# Reviewing an antibody Fv against ribosomal protein uL23

This site asks a binder to cover nonpolar side chains while accommodating the charged groups and loop backbone beside them. It lies on large ribosomal subunit protein uL23 from Caldivirga maquilingensis and spans an N-terminal stretch, several helical segments and a leucine-rich C-terminal tail. All structures and outcomes here come from prediction, with no measured affinity behind them.

Target sequence: MSTQPIITRFVLTEKAIRLAEKENTLTIVVPRSVNKKVIKDYVEKAYKVKVIDVRTLITMEGEKKAYVRLSSENNAIELLTNLGLL

Starting Fv: VH: QVQLQQSGPRLVRPSQTLSLTCAISGDSVDNENRFWSWIRQSPSRGLEWLGRTRYFAFWMNDYAVSVKSRITVNPDTSRNQFTLQLNSVTPEDTALYYCARGPRPGPSKKKGVKFYWGQGTLVTVSS VL: QSALTQPASVSGSPGQSITISCTGTSSDGGRLYRVNWYQQHPDKAPKVLLYEVNKRPSGVSSRFSGSKSGNTASLTISGLQAEDQADYHCSSILIGENWVFGGGTKLTVL

The two are predicted to dock like this:
Amino acid sequence: MSTQPIITRFVLTEKAIRLAEKENTLTIVVPRSVNKKVIKDYVEKAYKVKVIDVRTLITMEGEKKAYVRLSSENNAIELLTNLGLL
Amino acid sequence: QVQLQQSGPRLVRPSQTLSLTCAISGDSVDNENRFWSWIRQSPSRGLEWLGRTRYFAFWMNDYAVSVKSRITVNPDTSRNQFTLQLNSVTPEDTALYYCARGPRPGPSKKKGVKFYWGQGTLVTVSS
Amino acid sequence: QSALTQPASVSGSPGQSITISCTGTSSDGGRLYRVNWYQQHPDKAPKVLLYEVNKRPSGVSSRFSGSKSGNTASLTISGLQAEDQADYHCSSILIGENWVFGGGTKLTVL
């Protein structure tokens, strides 16, 4: 495990991709100890975007999933493409 | 002027780790406009993308589902290279292995886009 | 079975146009996010002919063109030449699998 990973992985299920297309929202998994402010600051700095909302939940498997909505000035699908995830 | 030079053993025993190196000249492994990948080819499985590393604010790696539990791709900025490690190999991992450079996708691309491949390394996994 | 289906072989005469298809499977909707095409001559590394469906890298002839409709991508080679005889591969990103390759198509120039 590398030191200080904030995003464990991007969720790229069909549902997650539809959220990116329709709601300009990224779906990610983060450590349970990471709060919404840390997620927002990290995503904004790492990917040079503006985040307008972060929602989190704990999955049945015990992971923290975050939904990160980007400002309309940014495009979630384009970001995923730039990262090579799409 | 960009060249990818592969090195590594051509014979590996089952259960051991396959390790290959791709040395880069004419570019930098931490160039944010590049993706650095490993791809293999065999008669039985055809072409398979194995994984990649790239630097975009941070180092990020992505791996094919089929090898995700066994694979690591490591960049090395001091030697300007990236490596493939594939653990617990079986004869089914026998293949011609290529490293490759591709452009970062998206609107930042410029004219003159090129893809580069290493020369290929035939790795045999057998007793 | 490859997640991307290509015909095993196609043939054409010099000067003709031919088209090679690459189809995603219906198991996941078959949506193709990005499509690359590769040319491979015997004993050589693959060469990228097209990326992002229809974009040509530097040095690739305009005789090669690409398109995508639904879950099928197509490579078209116009003005077929003897040196076009080779294997042709497609690749795409599929949801949940990252990059996958088609099984390849052998093009014979008659």

Binder residues are marked HC (heavy chain) or LC (light chain), and unmarked residues belong to the target. Numbering is sequential along each chain and follows no antibody scheme.

## HC R54G

HC R54G, in CDR-H2, underperforms the starting design in silico. HC Arg54 donates a hydrogen bond to the backbone of Leu83, and glycine has no side chain to replace it. The mutant cannot be placed reliably, so the lost bond and a looser loop are only likely explanations.

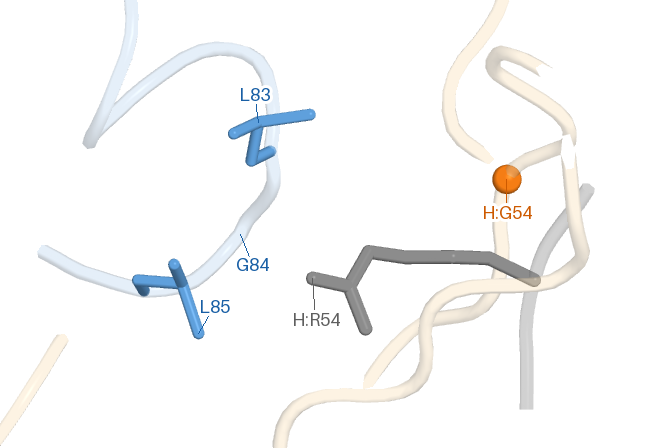
HC R54G near Leu83, Gly84 and Leu85, with the old side chain in gray, the new residue in orange and target residues in blue. Throughout, dashed lines are the polar contacts of just the one model drawn; the description keeps to bonds found in a majority of the models.

## LC R34L/I93Y

Pairing mutations in CDR-L1 and CDR-L3, LC R34L/I93Y is computed to be strongly unfavorable. Both original residues rest against the terminal Leu86, and LC Arg34 also hydrogen-bonds to its backbone. Leucine cannot supply that bond, and tyrosine adds bulk nearby. No dependable binding mode emerges, and this mutant alone cannot apportion the loss.

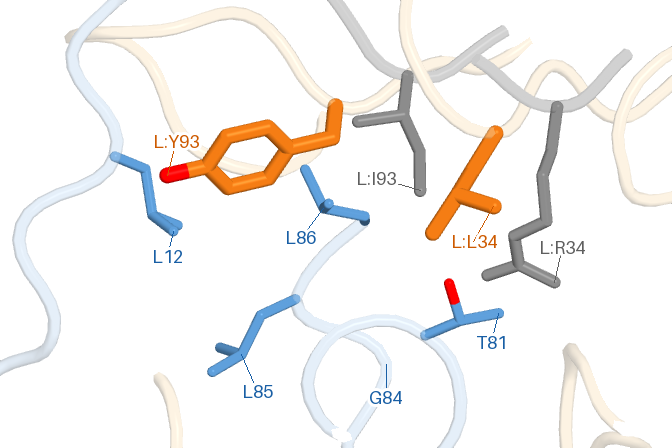
LC R34L/I93Y beside Leu12, Thr81 and the tail from Gly84 to Leu86.

## LC I93Y

With LC I93Y alone, the Fv is expected to be a much weaker binder, even though LC Arg34 is intact. The compact LC Ile93 sits against Leu86, plausibly in a space too tight or too nonpolar for a phenol ring. The mutant's orientation is too uncertain to confirm this.

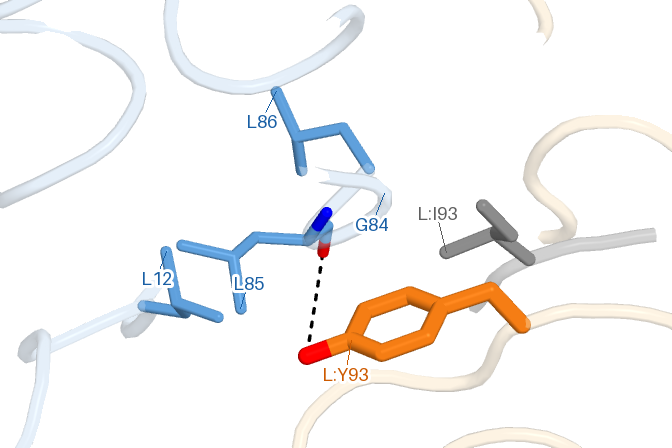
LC I93Y with Leu12, Gly84, Leu85 and Leu86.

## HC P107H/LC R34W

The HC P107H/LC R34W mutant underperforms badly in silico. HC Pro107, in CDR-H3, has no persistent target contact but may shape its loop. Tryptophan replaces the flexible, charged group that LC Arg34 offers the Leu86 backbone with a rigid ring. The complex is poorly defined, and either mutation could be responsible.

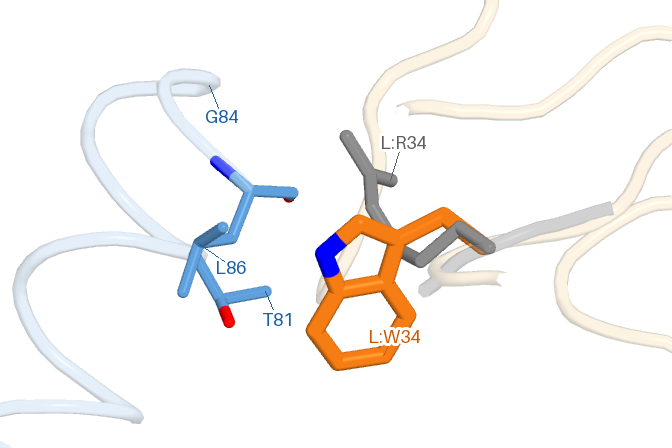
LC R34W, with the mutant overlaid on the earlier design's pose, near Thr81, Gly84 and Leu86.

## HC F35Q

In CDR-H1, HC F35Q is computed to be highly unfavorable, leaving the starting design as the current lead. The ring of HC Phe35 lies over Leu83 and Gly84. Glycine leaves its backbone accessible to a flat surface, which polar, flexible glutamine probably mimics poorly. The prediction gives the mutant no settled position.

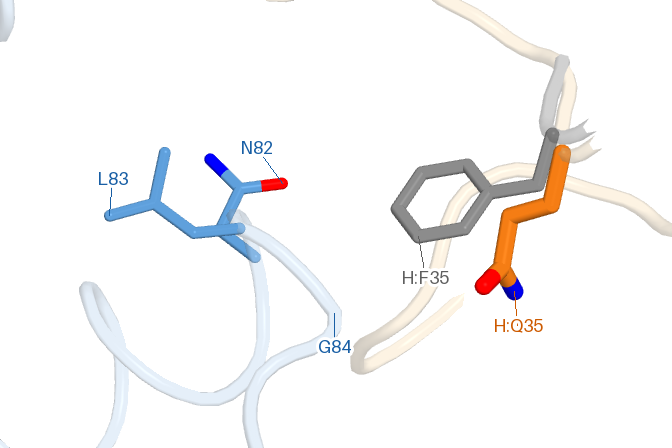
HC F35Q next to Asn82, Leu83 and Gly84.

## HC F58Q

HC F58Q, in CDR-H2, outperforms the starting design in silico and becomes the current lead. The phenylalanine only leans on Tyr42. Glutamine hydrogen-bonds to Tyr42 and to the backbone of Ile7, while fitting against Pro5 and Ile7. An amide can both donate and accept, which appears to suit these polar groups. Elsewhere, HC Pro105 gains packing against Gly84 as HC Arg52 loses it.

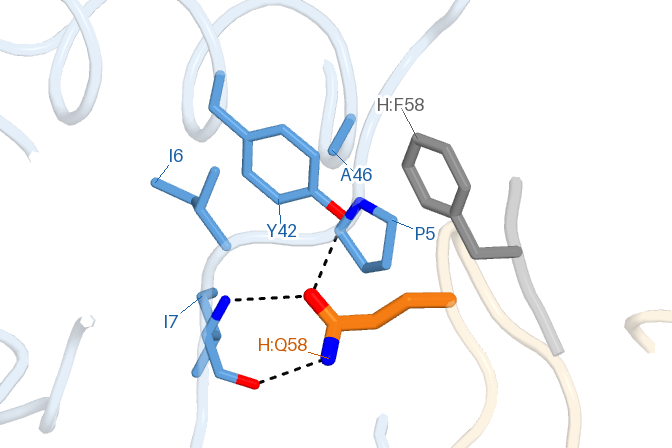
HC F58Q among Pro5, Ile6, Ile7, Tyr42 and Ala46.

## HC A57F/LC Y33W

Adding HC A57F/LC Y33W is expected to give a stronger binder, and both mutations are carried forward. In CDR-H2, HC Ala57 reaches only Ala46, whereas phenylalanine also covers Tyr42 and Lys45. In CDR-L1, LC Tyr33 meets Leu86, and tryptophan extends to Ile17 and Ile77 as well. Each larger side chain plausibly buries more nonpolar surface, though their contributions cannot be separated.

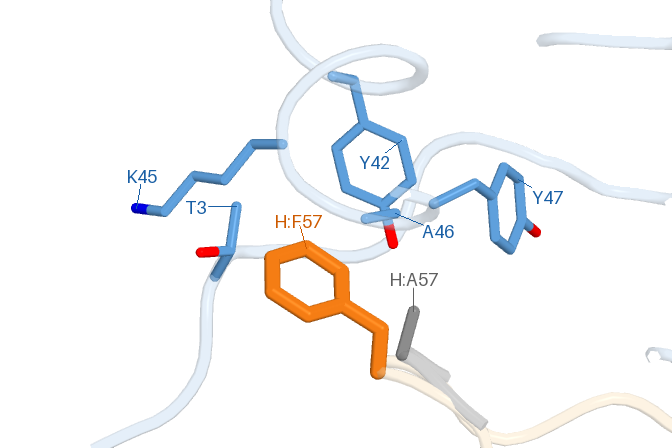
HC A57F with Thr3, Tyr42, Lys45, Ala46 and Tyr47.

## HC R104H

The CDR-H3 mutation HC R104H is computed to be unfavorable relative to the current lead. Arginine hydrogen-bonds to the backbone and side chain of Asn82. The shorter histidine contacts Gly84 instead and bonds to its backbone. HC Arg54 also loses its bond to Leu83, and LC Ile95 its contact with Thr13, so the new interaction apparently falls short of replacing the old ones.

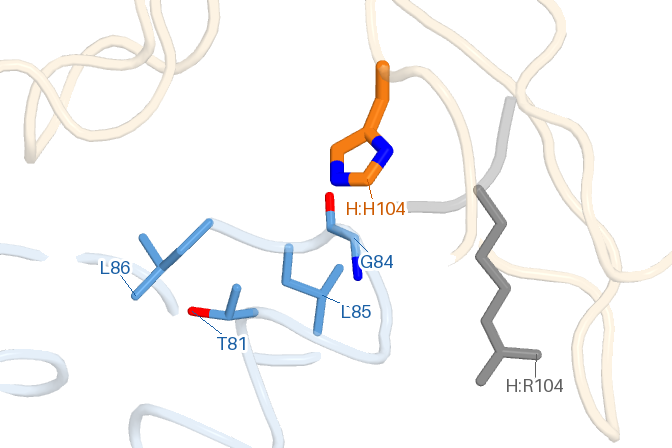
HC R104H, with the old binder overlaid on the new pose, near Thr81, Gly84, Leu85 and Leu86.

## LC S27H

LC S27H, in CDR-L1, is essentially neutral in silico and is not kept. The serine has no consistent contact, and histidine merely grazes Glu14, suggesting a peripheral position. HC Arg104 loses its bond to the Asn82 backbone without an evident net cost.

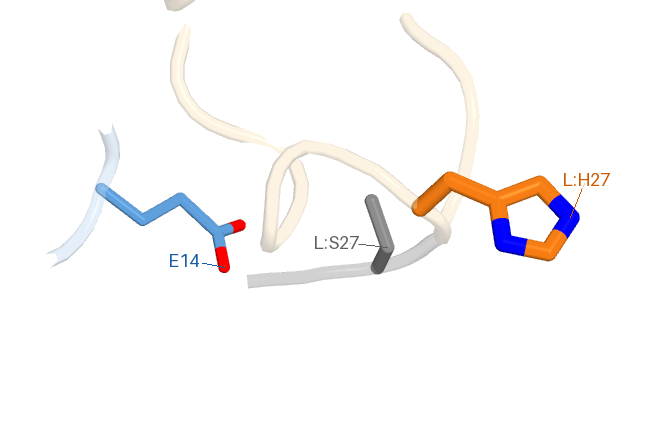
LC S27H beside Glu14.

## LC I95F

A weaker binder than the current lead is expected from LC I95F, in CDR-L3. Isoleucine contacts Thr13, Glu14 and Ile17, while phenylalanine gives up Thr13 and gains nothing. A branched aliphatic chain may follow this surface better than a flat ring.

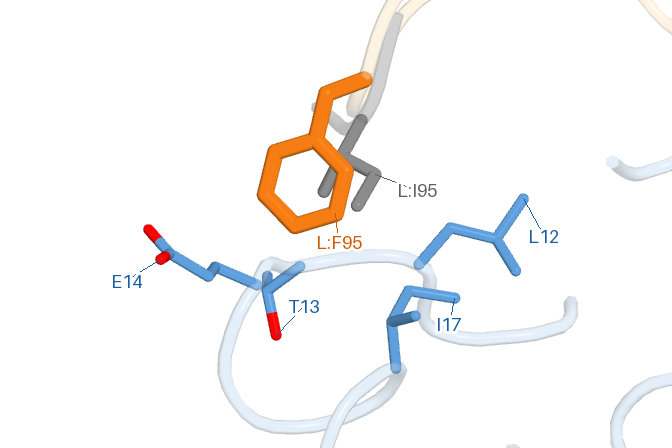
LC I95F against Leu12, Thr13, Glu14 and Ile17.

## HC F57P

HC F57P underperforms the current lead in silico. Proline keeps Ala46 and picks up Tyr47 but leaves Tyr42 and Lys45. The hydrogen bonds from HC Gln58 to the Ile7 backbone and from HC Arg104 to the Asn82 backbone also disappear. Reduced coverage and proline's constraint on CDR-H2 may both contribute.

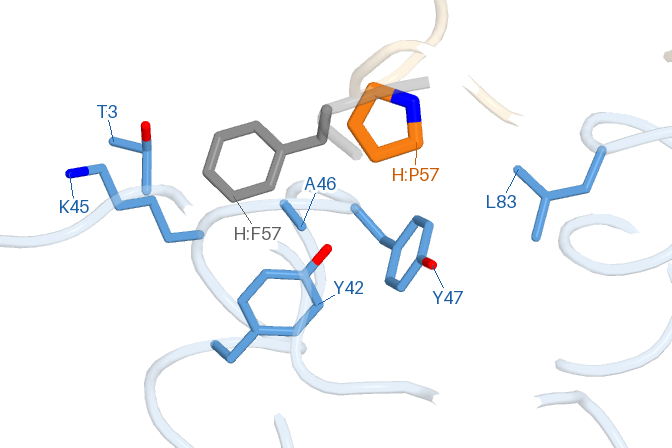
HC F57P near Tyr42, Lys45, Ala46 and Tyr47.

## HC F57L/Q58F

Together, HC F57L/Q58F are computed to be very unfavorable. They remove the ring lying on Tyr42, Lys45 and Ala46, along with the amide that bonds to Ile7 and Tyr42. No trustworthy pose results. The earlier HC F58Q result suggests that the reversion contributes, but the effect of leucine itself is unknown.

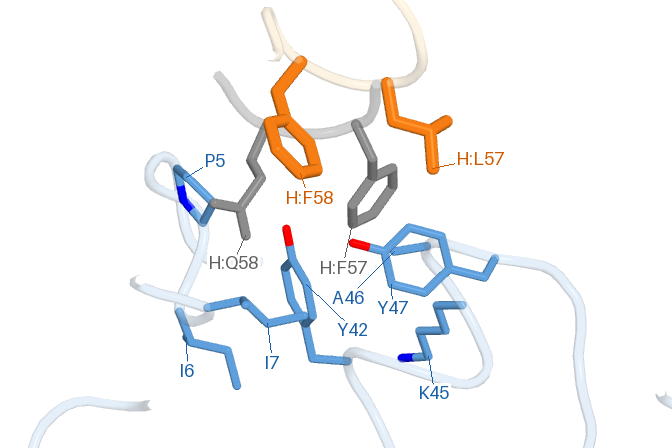
HC F57L/Q58F with Pro5, Ile7, Tyr42, Lys45 and Ala46.

## HC F56I

HC F56I, in CDR-H2, is computed to be favorable and joins the current lead. Both side chains contact Leu83, so local contacts do not explain the gain. New hydrogen bonds appear elsewhere, between the HC Pro105 backbone and Asn82 and between LC Arg34 and the Gly84 backbone. The smaller residue may let the target's C-terminal segment settle more closely.

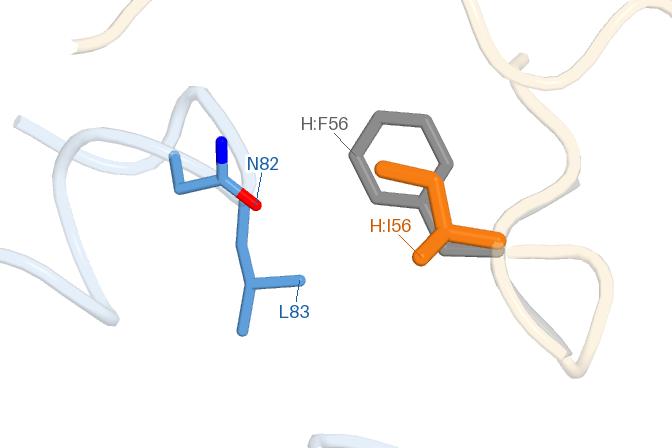
HC F56I beside Asn82 and Leu83.

## HC F35T

With HC F35T, the Fv is expected to be a weaker binder than the current lead. Threonine does not maintain the ring's contacts with Leu83 and Gly84. HC Pro105, HC Pro107 and LC Arg34 gain interactions with Leu83, Asn82 and Thr81, respectively, but HC Arg52 and HC Phe57 lose some packing and HC Arg104 loses its bond to the Asn82 backbone. As with glutamine, a smaller polar residue seems a poor substitute.

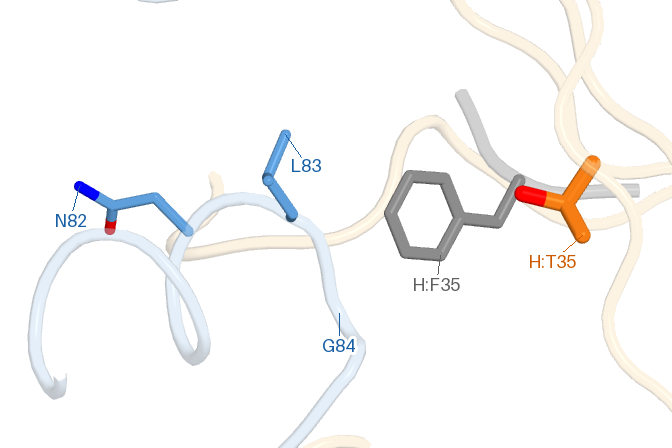
HC F35T facing Asn82, Leu83 and Gly84.

## HC Q58F/LC W33Y

The double reversion HC Q58F/LC W33Y underperforms the current lead by a wide margin in silico. Phenylalanine touches Pro5 and Tyr42 but forfeits the hydrogen bonds to Ile7 and Tyr42. Tyrosine retains Ile17 and Leu86 but misses Ile77. In addition, HC Met60 moves from Phe10 to Leu83, HC Phe57 leaves Thr3, and LC Ile95 leaves Ile17. The result fits the value of HC Gln58 without isolating that of LC Trp33.

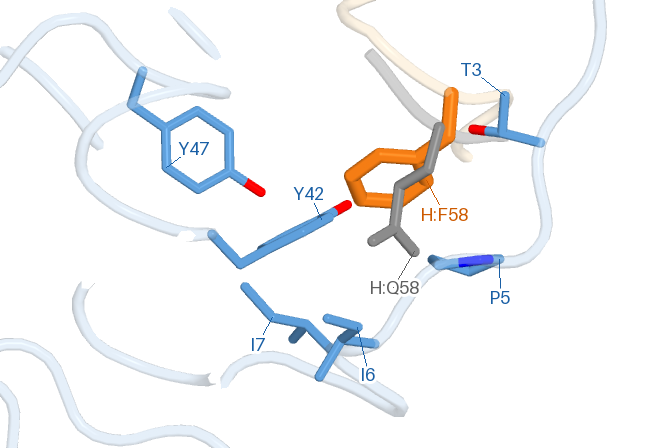
HC Q58F near Pro5, Ile6, Ile7 and Tyr42.

## HC F56I/A57F/F58Q with LC Y33W

The best design overall carries HC F56I/A57F/F58Q and LC Y33W. It is expected to be a much stronger binder than the starting Fv, and its interface is predicted with confidence.

Final Fv: VH: QVQLQQSGPRLVRPSQTLSLTCAISGDSVDNENRFWSWIRQSPSRGLEWLGRTRYIFQWMNDYAVSVKSRITVNPDTSRNQFTLQLNSVTPEDTALYYCARGPRPGPSKKKGVKFYWGQGTLVTVSS VL: QSALTQPASVSGSPGQSITISCTGTSSDGGRLWRVNWYQQHPDKAPKVLLYEVNKRPSGVSSRFSGSKSGNTASLTISGLQAEDQADYHCSSILIGENWVFGGGTKLTVL

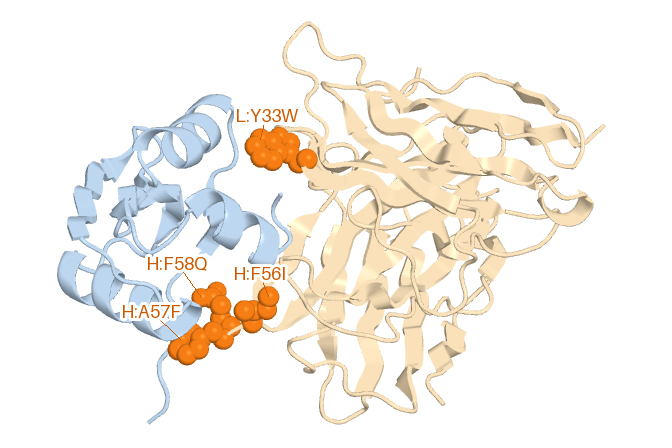
The whole final complex, with the target in pale blue, the binder in pale orange and side chains that differ from the start as orange spheres.

The predictions favor a binder that holds the target's C-terminal segment through both nonpolar packing and hydrogen bonds. Packing comes from an aromatic HC Phe35 over Leu83 and Gly84, with compact aliphatic HC Ile56 on Leu83 and LC Ile93 on Leu86. The long donors HC Arg54 and HC Arg104 reach Leu83 and Asn82. HC Arg52 and LC Arg34 also bond to the tail's backbone, and LC Arg31 pairs with Glu21, though none of these three is tested alone.

Near Ile7 and Tyr42, the models prefer the amide of HC Gln58, and near Glu14 and Ile17, the branched LC Ile95. The large aromatics HC Phe57 and LC Trp33, favored as a pair, cover the helical surfaces around Tyr42 and around Ile17 and Ile77.

The predictions argue against swapping in the tested aromatics at LC positions 93 and 95 or restoring phenylalanine at HC positions 56 and 58. They also disfavor smaller polar residues at HC position 35, proline at HC position 57, and shorter replacements for HC Arg54 and HC Arg104.